The target is a DUF4180 domain-containing protein from Clostridium.

Target sequence: MKYNVVEKLNKKYLEFNGASNEQIKSEQDSLDIISSCWESDVYNVLLHEEILSDDFFNLRTKLAGMILQKFINYRIKMVIVLNNEDRVNDRFREMMLESNKGKALGVFMDKSEAENWLLDIK

Starting binder: MKRKRNKGQSGEDLEEEFREVEEEIERNPNVPDSLRRLFRRFKEDFPSRSREDRRFFLRFLRRKLRRAQ

In silico complex, binder last:
Amino acid sequence: MKYNVVEKLNKKYLEFNGASNEQIKSEQDSLDIISSCWESDVYNVLLHEEILSDDFFNLRTKLAGMILQKFINYRIKMVIVLNNEDRVNDRFREMMLESNKGKALGVFMDKSEAENWLLDIK
Amino acid sequence: MKRKRNKGQSGEDLEEEFREVEEEIERNPNVPDSLRRLFRRFKEDFPSRSREDRRFFLRFLRRKLRRAQ
């Protein structure tokens, strides 16, 4: 899965934007992201919504929870940038509001806000 | 004729493989600093990780060590 290394204020993250047309459809697919972190020595990741499957945004599948737990185990911080509010239902929106208060997963519409949360920039 | 049972050796094999990788990292001056940092990042909790996570980590490290030769 293709990614870019982005630097902002001497901090780095990996950006996954769907240029390869590959998606994360299973917990196993998240290993590609983990490998990319190891290759680059960067452990902050920004995922554009295009690389996430419909199953990820459906909490009944538990896919988001499984991937999040795997990234926590590998000490990877994750933020998601949504293109559209309609991508998520009310249950997912409730989860994202609570998650944004923590440090493991953030979900935002605005990329600059996502970057600031991911990198702890004020 | 007596038939021997095939036994899984993977738990102890993974621990032995981890020690072999550790020794190579320590003795080989050509190992990149990035690979040393990765190894240090995970070595303290390696034994407590799942079998699949340990295999994934070791497979990645061995590939990188071959390229460092």
């Amino acid at each position: 899965m293709k990614y870019n290394v982005v630097e902002k204020l001497n901090k780095k993250y990996l950006e996954f934007n769907g240029a390869s047309n590959e998606q994360i459809k299973s917990e196993q697919d998240s290993l590609d992201i983990i490998s990319s972190c190891w290759e680059s020595d960067v452990y902050n990741v920004l995922l554009h919504e295009e690389i996430l499957s419909d199953d990820f945004f459906n909490l009944r599948t538990k896919l988001a929870g499984m991937i999040l737990q795997k990234f926590i185990n590998y000490r990877i911080k994750m933020v998601i940038v949504l293109n559209n509010e309609d991508r998520v239902n009310d249950r997912f929106r409730e989860m994202m509001l609570e998650s944004n208060k923590g440090k493991a997963l953030g979900v935002f519409m605005d990329k600059s806000e996502a970057e600031n949360w991911l990198l702890d920039i004020k | 004729m007596k038939r021997k049972r095939n036994k899984g050796q993977s738990g102890e094999d993974l621990e032995e493989e981890f020690r072999e990788v550790e020794e190579e990292i320590e003795r080989n001056p050509n190992v990149p600093d990035s690979l040393r940092r990765l190894f240090r990042r995970f070595k303290e909790d390696f034994p407590s990780r799942s079998r699949e996570d340990r295999r994934f980590f070791l497979r990645f490290l061995r590939r990188k060590l071959r390229r460092a030769q």

All structures and changes in binding described here are computational predictions, and none has been checked by measurement.

The first variant is D45F/E52S. D45, in the binder's second helix, forms a salt bridge with target R75, while E52, in the third helix, has no lasting contact. The pair ranks far better and becomes the working design. F45 lies against target W38, Y74 and R75, and the binder shifts, bringing its S34 and R37 to target E39. S52 stays out of contact, so the new aromatic packing is the likelier cause, though neither mutation is tested alone.

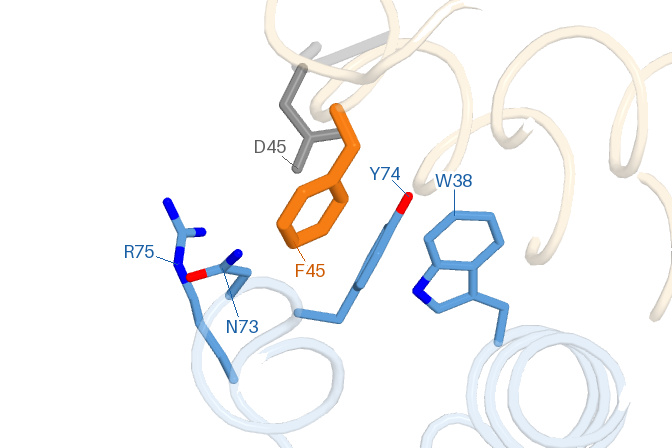
D45F near target W38, Y74 and R75, with the old binder overlaid on the new pose, the old side chain gray, the new one orange and target residues blue. Here and below, any dashes link polar atoms that lie close in one sampled model; the discussion ignores those that don't recur across predictions.

Next comes F42Y/R49Y/F57E. F42, in the second helix, touches target W38, and loop residue R49 contacts target Y74 and the N73 backbone. F57, in the third helix, sits among target L31, I34, W38 and Y74. This variant ranks far worse, and it cannot be placed reliably on the target. A charge in that hydrophobic patch is probably costly, but the other mutations may contribute.

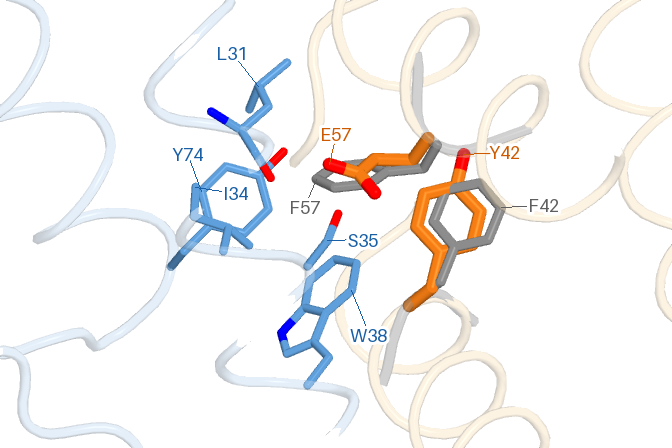
F57E and F42Y, overlaid on the earlier pose, with target L31, I34, W38 and Y74.

F56Y adds a hydroxyl to a third-helix ring that rests against target L31 and D32. The result is expected to be a stronger binder and is carried forward. Y56 keeps the packing and hydrogen bonds to both the side chain and backbone of target D32. Tyrosine seems to suit a spot where a hydrophobic residue adjoins an acidic one.

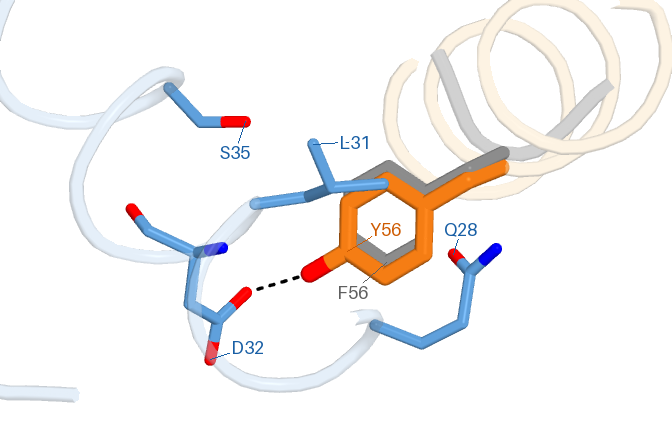
F56Y beside target Q28, L31, D32 and S35.

S34Y/F57Q/K64N changes F57 in the hydrophobic patch and two partners of target E39: S34 touches it from the second helix, and K64 forms a salt bridge from the third. The combination ranks far worse than the working design, with no dependable binding pose. Glutamine is probably a poor substitute for a nonpolar ring, and removing the charge of K64 could add to the cost.

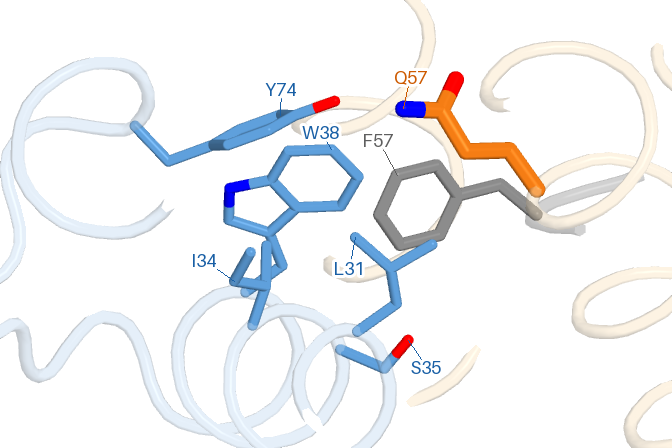
F57Q, overlaid on the earlier pose, among target L31, I34, W38 and Y74.

In R41E/F42H/F57R, all three original residues touch target W38. Binder R41, in the second helix, also pairs with target D41 and hydrogen bonds to Y43. A much weaker binder is predicted, and its position on the target is uncertain. Plausibly the glutamate repels target D41 while the loss of two phenylalanines strips packing from W38, though these effects cannot be separated.

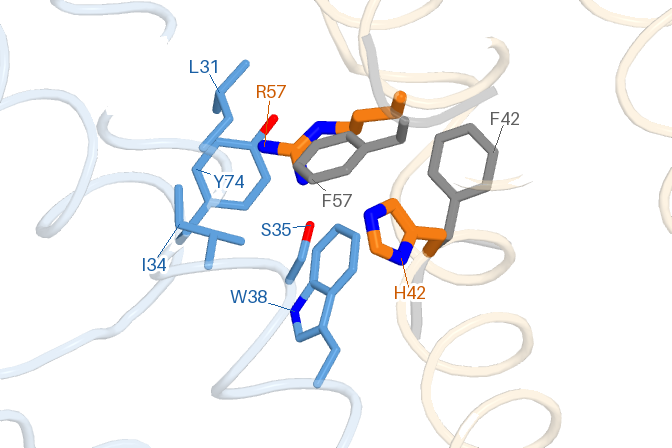
F57R and F42H, overlaid on the earlier pose, with target L31, I34, W38 and Y74.

R40K swaps one positive side chain for another at a second-helix position with no consistent target contact. The ranking is essentially unchanged, and the working design keeps R40. The lysine finds no partner either, which likely explains why the swap matters so little.

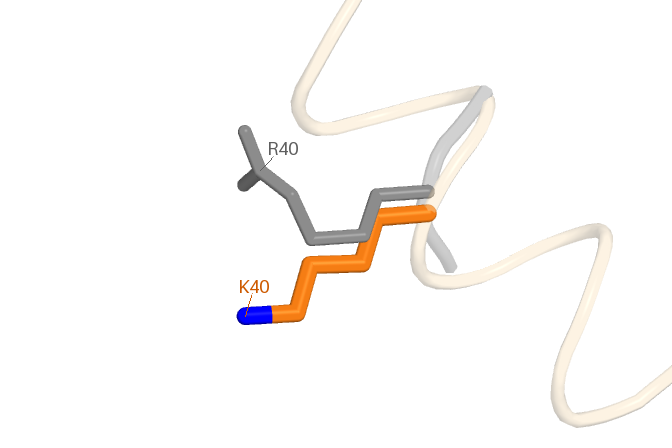
R40K, with no target residue near enough to draw.

F42Y is now tried alone, adding a hydroxyl to a ring that leans on target W38. It ranks far worse. Y42 still touches that tryptophan, but binder L38 loses target S35 and E39, and binder S34 also loses E39. The hydroxyl may be hard to accommodate, nudging this stretch of helix away. It could therefore have contributed to the result of F42Y/R49Y/F57E too.

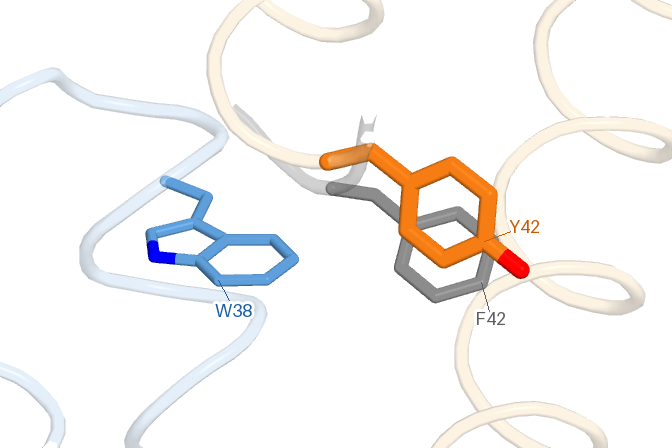
F42Y next to target W38.

L38I/D53W alters both contacting helices. Binder L38, in the second, nestles against target S35, W38 and E39. D53, in the third, touches target L31, forms a salt bridge with K70 and hydrogen bonds to Y74. The variant is expected to bind much more weakly, and no trustworthy pose emerges. A bulky tryptophan cannot reproduce the aspartate's charge pairing, and isoleucine's branch near the backbone may fit poorly, so either could be responsible.

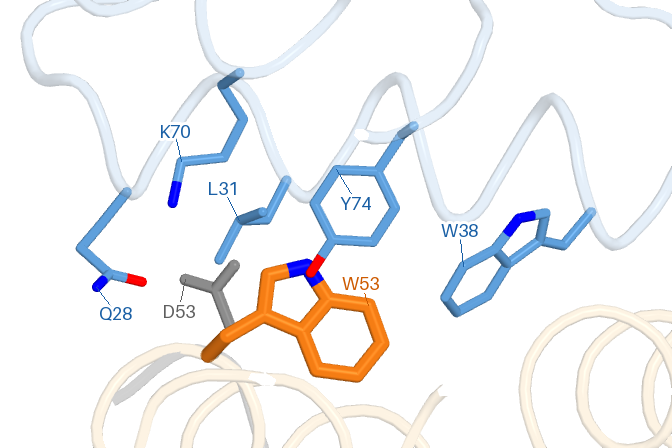
D53W, overlaid on the earlier pose, near target L31, K70 and Y74.

R37K/L38M/R41L reworks the second helix, where R37 hydrogen bonds to the backbone of target E39, L38 covers target S35, W38 and E39, and R41 reaches target W38, D41 and Y43. Together the mutations rank far worse. K37 picks up a salt bridge with target D41, but M38 retains only target W38, and L41 merely grazes the surface. The new charge pair apparently cannot make up for the lost contacts.

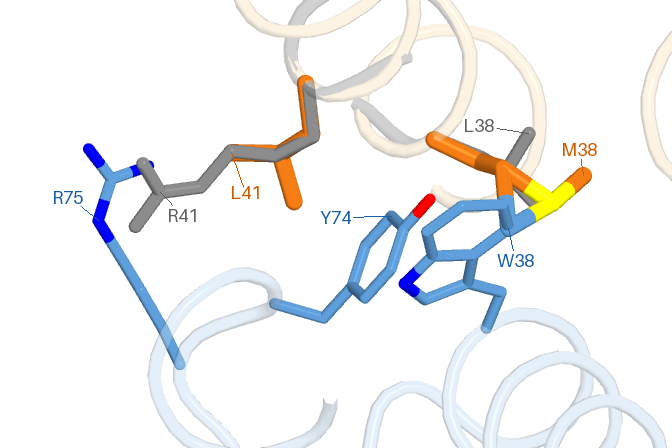
R41L and L38M with target W38, Y74 and R75, the old binder overlaid on the new pose.

F45M puts a flexible chain in place of the ring lying against target W38 and Y74. This is expected to be a weaker binder. M45 reaches both residues, although binder R41 no longer rests on target Y43. A flat, rigid ring probably matches these aromatic neighbours better than methionine does.

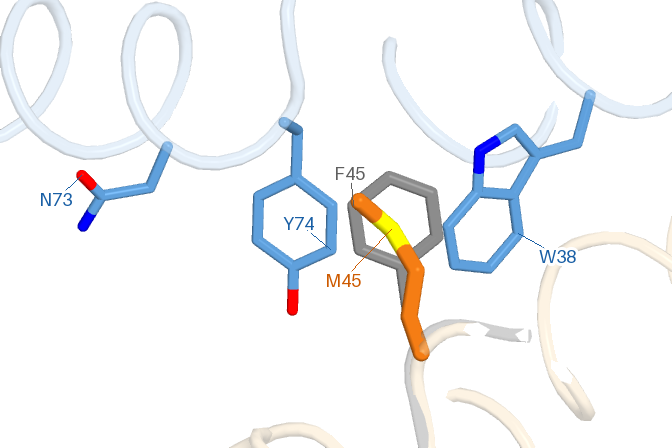
F45M beside target W38, N73 and Y74.

Y56R/F57L replaces adjacent binder rings, the first bonded to target D32 and the second seated in the hydrophobic patch. It ranks far worse. R56 forms salt bridges with target D29 and D32, while L57 keeps target L31 and W38 but loses I34 and Y74. Incomplete filling of the patch may outweigh the added salt bridges, which often gain little when exposed to water, although losing Y56 could matter as well.

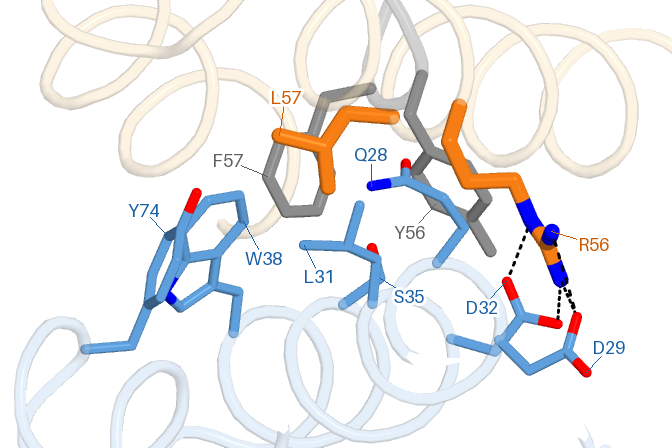
Y56R and F57L with target D29, L31, D32, W38 and Y74.

With L38N, a polar side chain of similar size replaces the leucine that touches target S35, W38 and E39. The prediction is for much weaker binding. N38 touches target W38 and hydrogen bonds to its backbone, but gives up the other two residues, and binder S34 and R37 both let go of target E39. Leucine's nonpolar surface appears to be worth more here than a hydrogen bond.

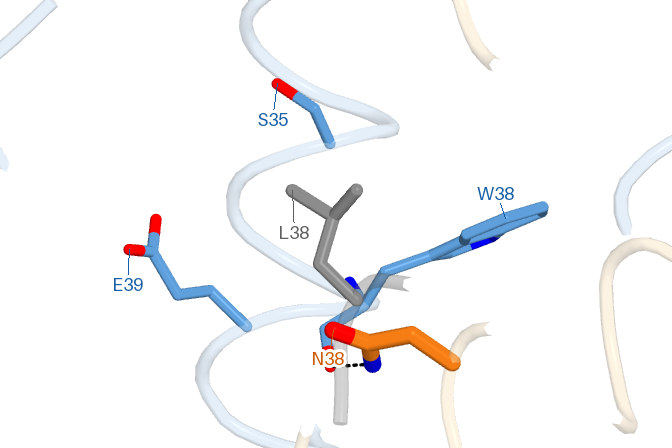
L38N against target S35, W38 and E39.

F45W enlarges the ring that meets target W38 and Y74. The variant ranks worse, so F45 stays. W45 adds a contact with target N73, but binder R49 loses its hydrogen bond to that residue's backbone, and binder Y56 loses its bond to the backbone of target D32. Taken with F45M, this suggests that both the size and the shape of phenylalanine suit the site.

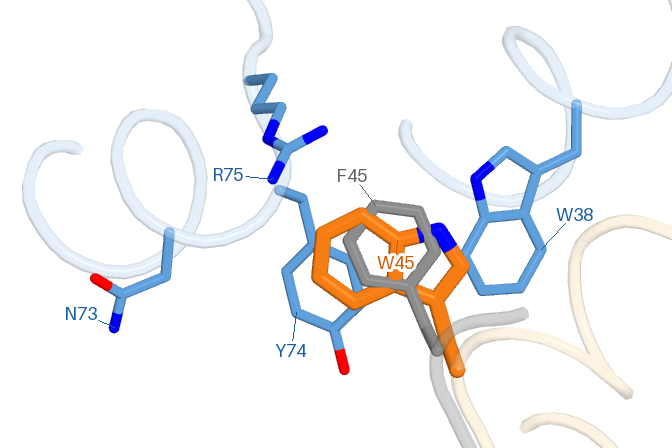
F45W near target W38, N73, Y74 and R75.

R41K/F60K/K64R changes R41, which contacts target W38, D41 and Y43, along with two third-helix residues: F60, resting on target S35, and K64, paired with target E39. This set ranks better and becomes the working design. K60 forms a salt bridge with target D32 and a hydrogen bond to S35, and R64 maintains the link to target E39. K41 still lies against target W38 and Y43, without arginine's polar bonds. A lysine at 60 plausibly fits its polar surroundings better than phenylalanine, but no variant isolates it.

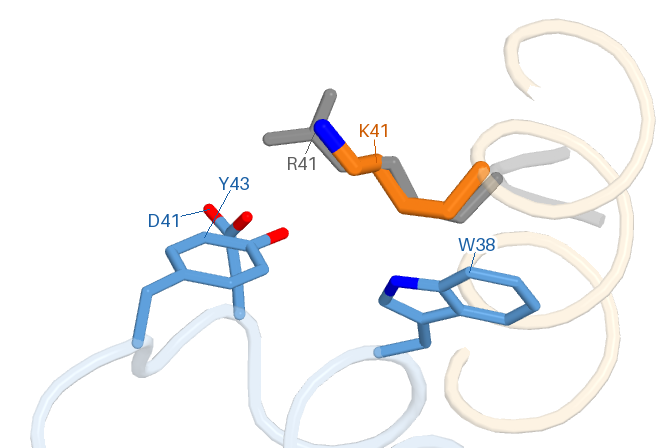
R41K with target W38, D41 and Y43.

In K7Q/R37N, K7 is a loop residue with no regular target contact, and R37 hydrogen bonds to the backbone of target E39. The variant ranks about level with the working design and is not kept. N37 makes the same backbone bond, and Q7 remains unengaged. Preserving that bond may be enough, and a new salt bridge from binder R40 to target D41 brings no evident benefit.

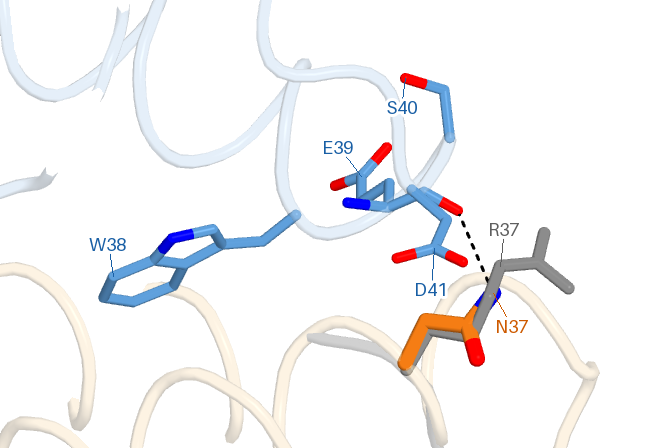
R37N beside target W38, E39, S40 and D41.

F42Y/D53E/K60A alters the ring on target W38, the aspartate linking target K70 and Y74, and the lysine linking target D32 and S35. It is expected to be a far weaker binder. Y42 gains a hydrogen bond to target S35, E53 keeps the salt bridge but loses the bond to target Y74, and A60 hardly reaches the target. F42Y was already costly alone, and the missing polar bonds may compound that.

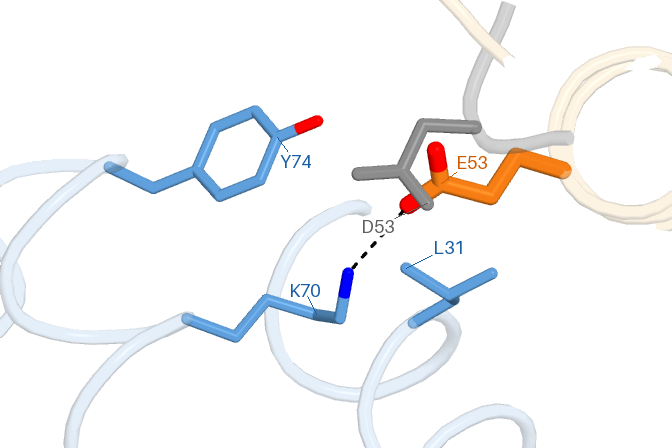
D53E near target L31, K70 and Y74.

The best design overall carries R41K/D45F/E52S/F56Y/F60K/K64R. It ranks far better than the start, and its interface is predicted with confidence.

Final binder: MKRKRNKGQSGEDLEEEFREVEEEIERNPNVPDSLRRLFRKFKEFFPSRSRSDRRYFLRKLRRRLRRAQ

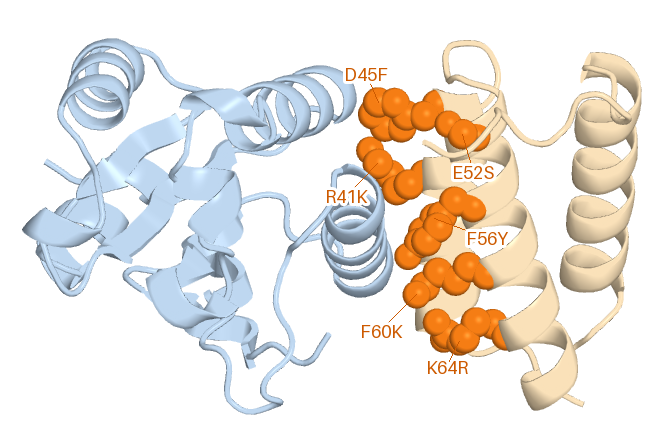
The final complex, with the target pale blue, the binder pale orange and side chains that differ from the start as orange spheres.

The predictions favor a binder that surrounds target W38 and its neighbours with closely fitted nonpolar side chains: leucine at binder position 38 and phenylalanine at 42, 45 and 57. Around this core, they favor polar groups with specific partners. These are binder D53 for target K70 and Y74, Y56 for target D32, K60 for target D32 and S35, and a positive residue at 64 for target E39. Binder positions 7, 37 and 40 appear more forgiving.

The changes to avoid, on these predictions, are added polarity in the core, even a single hydroxyl at 42, and a larger or more flexible side chain at 45. Every variant that replaces F57 ranks far worse, though always alongside other mutations. Extra hydrogen bonds and salt bridges are favored only when the core packing stays intact.